# Designing a minibinder for a bacterial CarD-like protein

The target is a bacterial CarD-like/TRCF RNAP-interacting domain-containing protein.

Target sequence, possibly one domain of the protein: MNVKFKVGEKVIYPNHGIALIEEITQHTIEGKEKLFYSLRVLANNSLVMVPTANVKSVGLRNIISKRDVSKLYKILRNGNIETSSNWKGRFKENSTRMQSGSIYEAAEVLKCLFYLSQQKPLSYREKRMMERAKYLIVSEIAEVKKQPMEKVEEKIEKALNASLRLMTEH

Starting binder: MEIYKKGLYKIQAFSKGEVYILAKEVEKDLNEKEMIQFTRELFIDLFGVYDFDKDTLKIIKLN

Modelled complex:
């Protein structure tokens, strides 16, 4: 029985952010004993139990490095904002990106929705997605950098505005 | 009509031979239809599972 993560470790749960591994427990399911991570999703305090064998299929990952944070800020400010899709195809693509568990995909979603929000009010679903993308990015950076989320949010907004200025220079 | 009183629940079901388990606070009393819909929304949100086997659904109040 091989386990990837340890009790007390923080991991990333796709589309939900930081989760704390509180326990590794054994449960008998249909006569067979299986090991489970008990994960506490910090955003909403949900408890989720994931079989240790399903870590990869669920998409659990380690928190990113400080080097990755620097790369992430560069991506957020680079002025490359995808705006070409119709709104229906765009929403579906952004939803898929959010489910990937990649912070870089969440950054692309955030850039897209931030730009659109400057043009006209977002729909309810788009607004919620933008807020979630921002939360995912801000919370993970704050964890890595040991900074208040408020300070990280300010830096993210500066990066997004820089990206917007570069794009509008066409 | 069965009623799920407000409280903490352990919810378990299978999808395509895999077991999915969560614990979640239910914030108000729910009837059976509401609880099943609540469970469907949770499974989609937390696991990306759209098609759990309703016959395997187990809902246990923890408190």

Nothing here is measured: every structure and outcome is a computed prediction.

## 1. L46M

If L46M goes into the binder, is the predicted complex more or less stable?

Result: More stable. Position 46 lies in the binder's helix. Like leucine, methionine makes a backbone hydrogen bond to target Y13 and packs against target H16. It gives up contact with target V48, which binder L22 picks up. The flexible, unbranched side chain may let these surfaces settle together more comfortably. This design becomes the parent sequence.

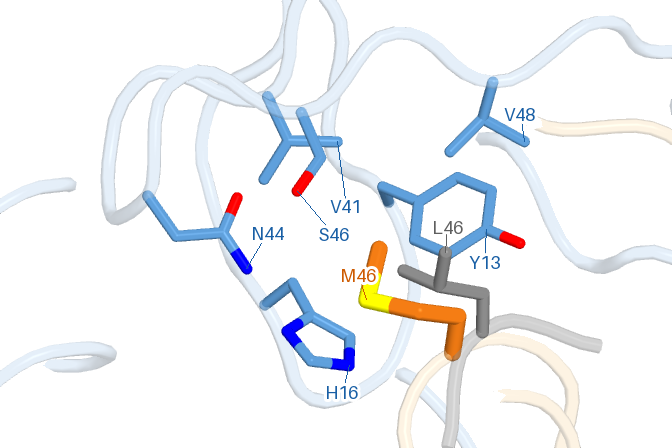
L46M near target Y13, H16 and V48, with the old side chain gray, the new one orange and target residues blue. The close-ups each come from a single predicted structure, whose polar contacts are dashed; the text counts only contacts that most of the models share.

## 2. K10Y + I21A + L22W + F47L

How would you summarise the predicted binding of this variant?

Result: Greatly reduced, with no reliable bound arrangement. In the parent sequence, binder K10 only grazes target H27, but I21 rests against target F36 and M49, while L22 and F47 share target V48. Shrinking two hydrophobic side chains while enlarging another could spoil that fit, though no single substitution can be blamed.

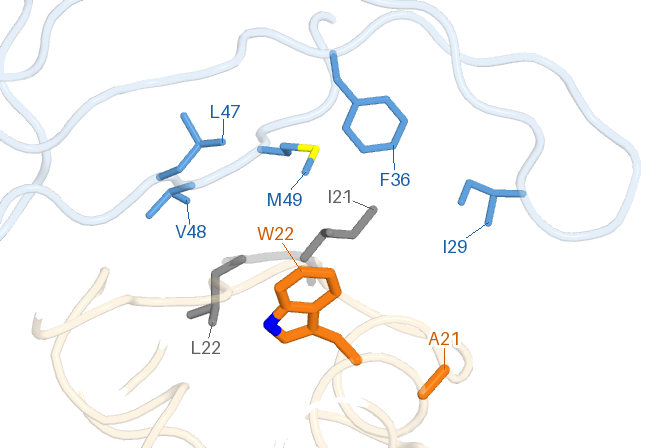
I21A and L22W laid onto the parent's pose, beside target F36, V48 and M49.

## 3. L22M

What is the predicted binding verdict on L22M?

Result: Indifferent, with no real change. On the binder's second strand, methionine lies against target V48 just as leucine does. Both are nonpolar and similar in size, which probably makes them interchangeable here. The parent sequence keeps L22.

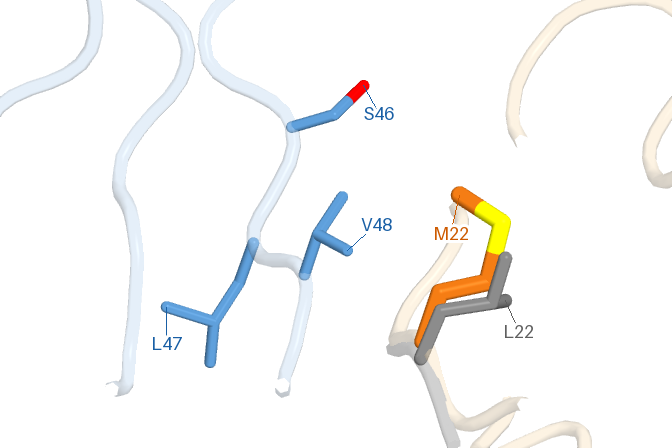
L22M beside target S46, L47 and V48.

## 4. E18H + I21T + A23W + D45Q

Is predicted binding increased, decreased or unchanged by these substitutions?

Result: Sharply decreased, and the model cannot place the binder with confidence. In the parent sequence, E18 hydrogen-bonds to target N54, and D45 forms a salt bridge with target R132 that neutral glutamine cannot make. Binder I21 and A23 pair backbone to backbone with target M49 and L47. A polar threonine or bulky tryptophan might disturb that pairing, but the effects cannot be separated.

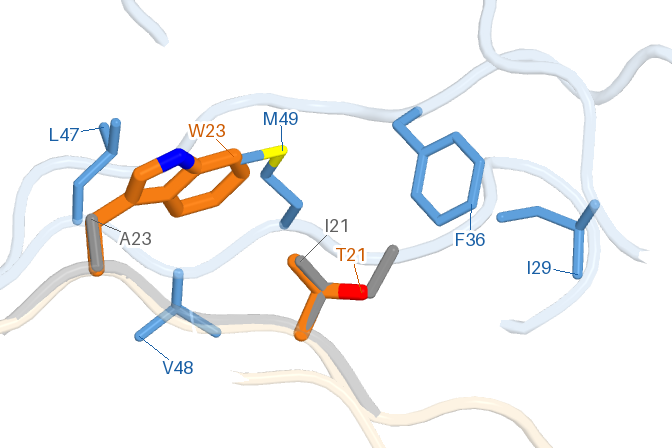
A23W and I21T superimposed on the parent's pose, near target F36, L47 and M49.

## 5. K10E + E18Q + D45E + M46F

Would these substitutions be expected to make the binder better?

Result: Probably not; it looks worse. Binder E10 loses lysine's faint contact with target H27, and Q18 only brushes target N54, without the hydrogen bond. E45 stays on target H16 but loses the salt bridge to R132, despite keeping the negative charge. F46 adds packing against target Y13 and V48, and binder K24 against target S46. The lost polar interactions may outweigh the added packing.

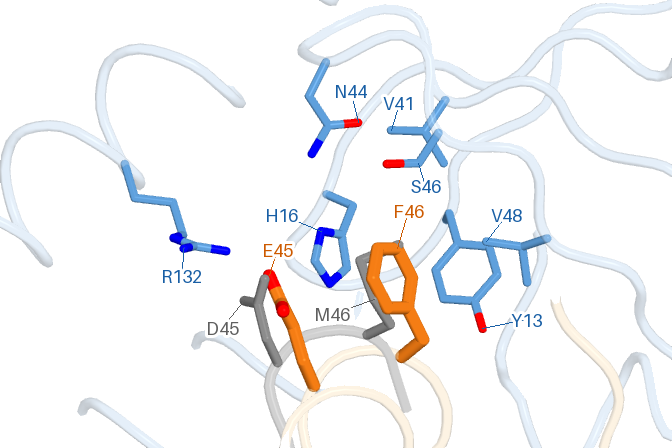
M46F and D45E with target Y13, H16, V48 and R132.

## 6. Q12T + E18M + V19I + F47I

With these substitutions, is the modelled complex more or less stable?

Result: Far less stable, with no dependable binding geometry. The parent's Q12 scarcely reaches target I29, while V19 packs against target I29 and F36. Methionine cannot replace E18's hydrogen bond to target N54, and isoleucine at 47 removes the ring that meets target V48. Several of these changes could contribute.

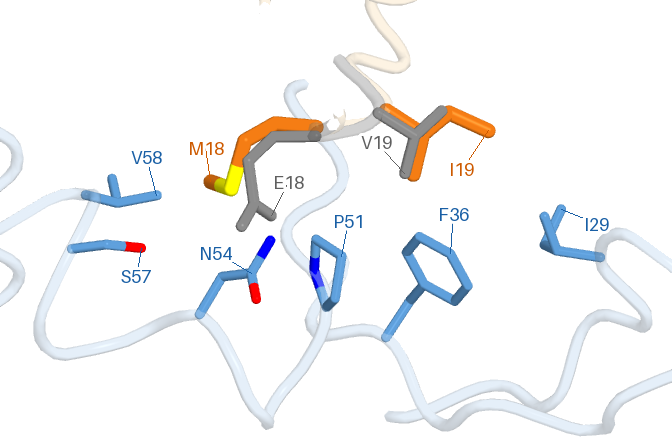
V19I and E18M near target I29, F36 and N54.

## 7. F47R

What is the predicted consequence of F47R for binding?

Result: Greatly reduced binding. Phenylalanine in the binder's helix packs against target V48. Arginine trades this for a hydrogen bond to target Y13, and binder M46 gains contact with target S46. A new hydrogen bond is apparently poor compensation for replacing hydrophobic cover with a charged group.

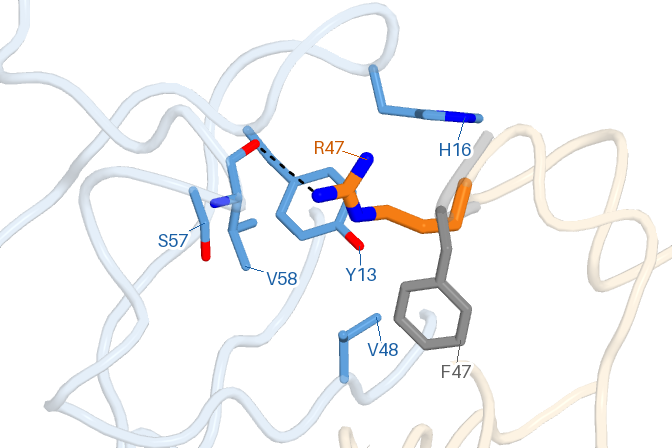
F47R among target Y13, H16 and V48.

## 8. A23Q

How does the predicted verdict fall on A23Q?

Result: Favorable, with stronger predicted binding. On the binder's second strand, glutamine keeps alanine's backbone hydrogen bond and packing with target L47. Its longer side chain might cover that leucine more fully, but the contacts themselves do not explain the gain. Q23 joins M46 in the parent sequence.

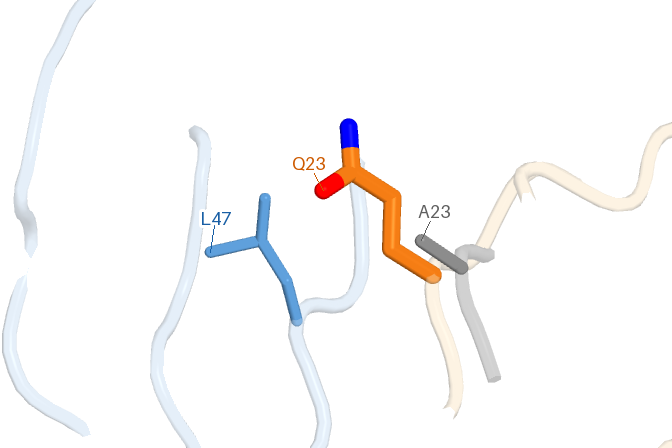
A23Q next to target L47.

## 9. F47M

Would you classify predicted binding with F47M as increased, decreased or unchanged?

Result: Decreased. Methionine still touches target V48, so the partner is the same. A flexible chain may fill this space less well than a broad, rigid ring. Together with F47R, this suggests that position 47 needs both nonpolar character and the right shape.

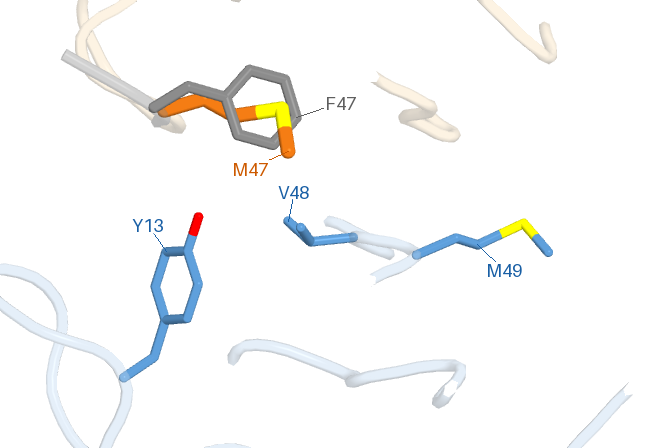
F47M with target Y13, V48 and M49.

## 10. V19L

Is V19L predicted to make a better binder?

Result: Probably not; it looks worse. Valine on the binder's second strand sits against target I29 and F36. Leucine loses F36 and hardly reaches I29, and binder F14 loses target E30. Valine is compact and well suited to strands, whereas the longer leucine may nudge this region away from the target.

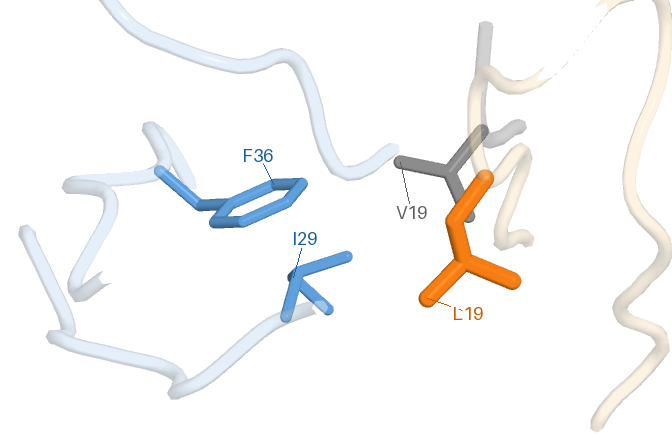
V19L beside target I29 and F36.

## 11. I21F

Does I21F leave the computed complex more or less stable?

Result: Much less stable. On the binder's second strand, phenylalanine keeps the packing against target F36 and M49 and the backbone bond to M49, and it also reaches target H27. These contacts do not account for the loss. The rigid ring may fit only with strain, so touching more of the target need not help.

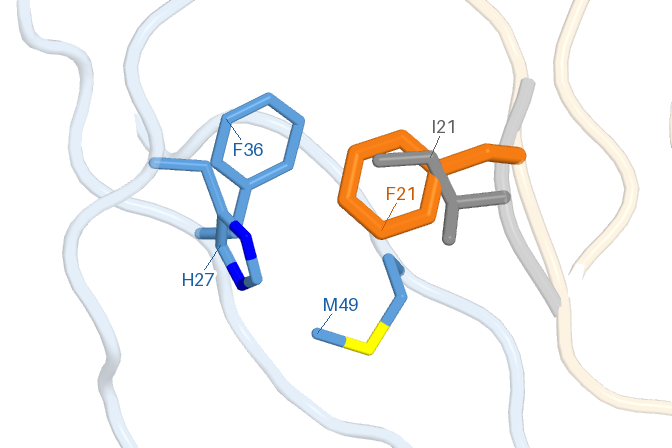
I21F with target H27, F36 and M49.

## 12. Q23I + I44E + M46L + Y50K

How would you sum up the predicted effect of this combination?

Result: Greatly reduced binding, with no convincing placement on the target. The design removes Q23 from beside target L47 and M46 from beside target H16, both earlier gains. It also puts charges at binder I44, in the helix, and Y50, in a loop. Neither has a steady target contact, so any harm there may act through the binder's own fold.

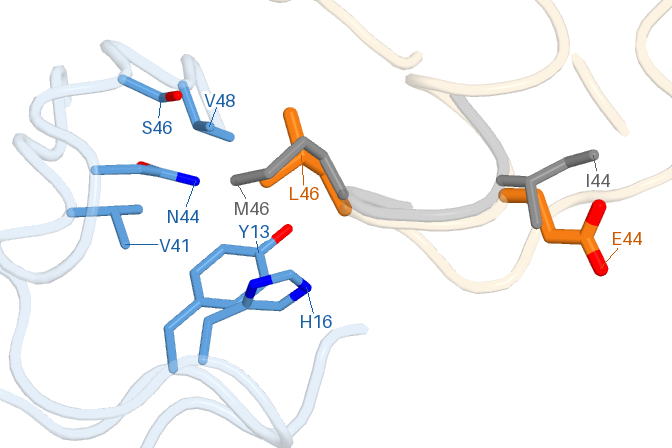
M46L and I44E near target Y13, H16 and V48.

## 13. V19T + I21T + D45Y + F47A

What binding verdict does the prediction give here?

Result: Strongly unfavorable, and no trustworthy complex emerges. The threonines bring hydroxyl groups to the hydrophobic patch around target I29, F36 and M49. Tyrosine removes the charge that pairs with target R132, and alanine removes the ring beside target V48. Both the strand and helix contacts are plausibly weakened, in unknown proportions.

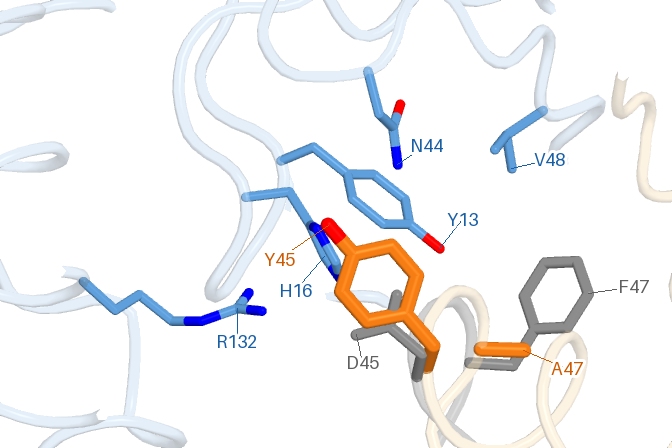
D45Y and F47A laid onto the parent's pose, with target H16, V48 and R132.

## 14. M46K

Does M46K increase predicted binding, decrease it or leave it unchanged?

Result: It decreases it greatly, leaving the binder's position uncertain. Methionine packs against target H16 while its backbone bonds to target Y13. Lysine is also long and flexible, but ends in a positive charge. Partly burying that charge is probably costly, so flexibility alone is not enough.

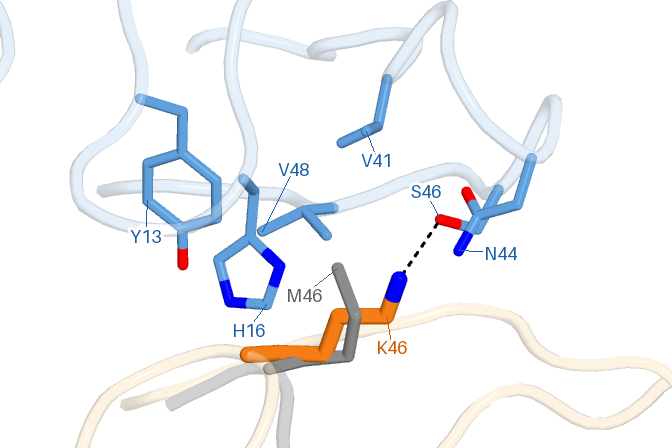
M46K near target Y13, H16 and V48.

## 15. Y20H + I21M + L22M + I44A

Would these substitutions make the binder better in the model?

Result: Probably, yes. Binder M21 keeps its packing against target F36 and M49 and its backbone bond to M49, while adding target H27. Phenylalanine makes the same contacts and fares badly, so methionine may reach them with less strain. Binder M22 stays on target V48, and positions 20 and 44 have no steady target contact before or after. L22M alone is neutral in an earlier parent, but the others are not tested singly, so the credit belongs to the set. All four enter the parent sequence.

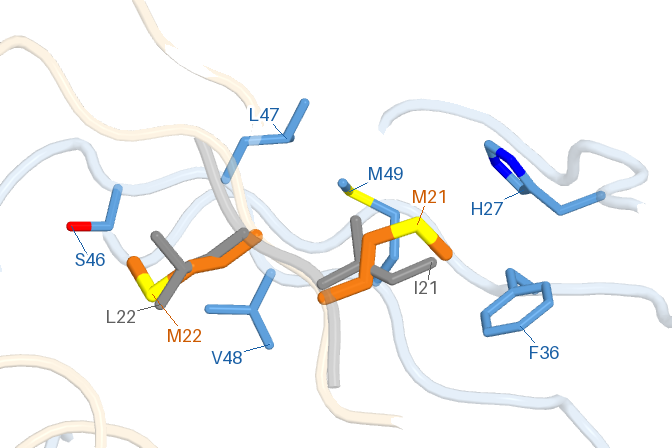
I21M and L22M with target H27, F36, V48 and M49.

## 16. M22Y

With M22Y, is the complex predicted to be more or less stable?

Result: Much less stable. Tyrosine keeps contact with target V48 and both packs against and hydrogen-bonds to target S46. Meanwhile, binder K24 loses its own hydrogen bond to S46, and binder K10 comes against target M49. The large ring may force a rearrangement that leucine and methionine avoid. The parent sequence keeps M22.

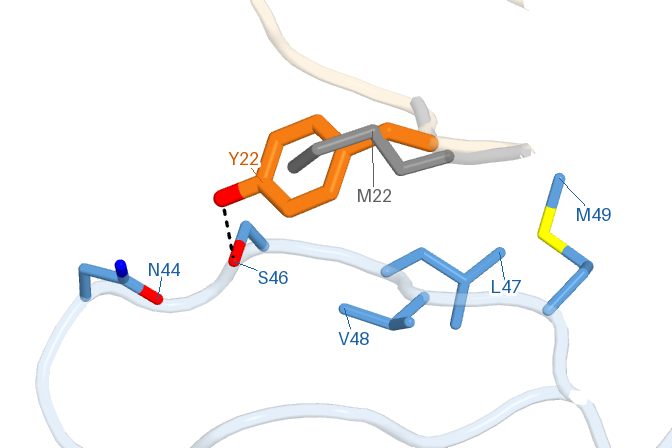
M22Y beside target S46, V48 and M49.

## What the target wants from a binder

The best design overall is design 15, which carries Y20H + I21M + L22M + A23Q + I44A + L46M and is predicted to bind far better than the starting binder.

Final sequence: MEIYKKGLYKIQAFSKGEVHMMQKEVEKDLNEKEMIQFTRELFADMFGVYDFDKDTLKIIKLN

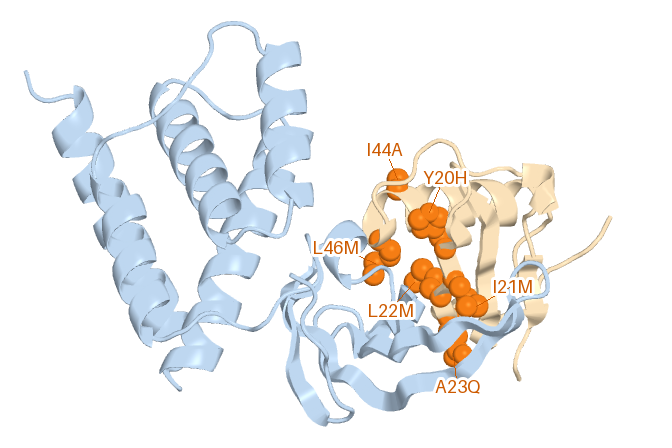
The final complex, with the target pale blue, the binder pale orange and side chains that differ from the start as orange spheres.

The predictions favor a binder strand that pairs with the target's backbone, through position 21 to M49 and position 23 to L47. Along it, they favor compact valine at 19 against target I29 and F36, methionine or isoleucine at 21, leucine or methionine at 22 against target V48, and glutamine over alanine at 23. Binder F14 adds packing against target I29 and E30, while binder E18 and K24 hydrogen-bond to target N54 and S46.

In the binder's helix, they favor methionine at 46 against target H16 and phenylalanine at 47 against target V48. Aspartate at 45 bridges to target R132 and looks worth keeping, although it, like E18, is only changed alongside other residues.

They disfavor aromatic rings at 21 and 22, leucine at 19, methionine at 47 and positive charges at 46 or 47. On this surface, the predictions reward a well-fitting side chain more than an extra contact.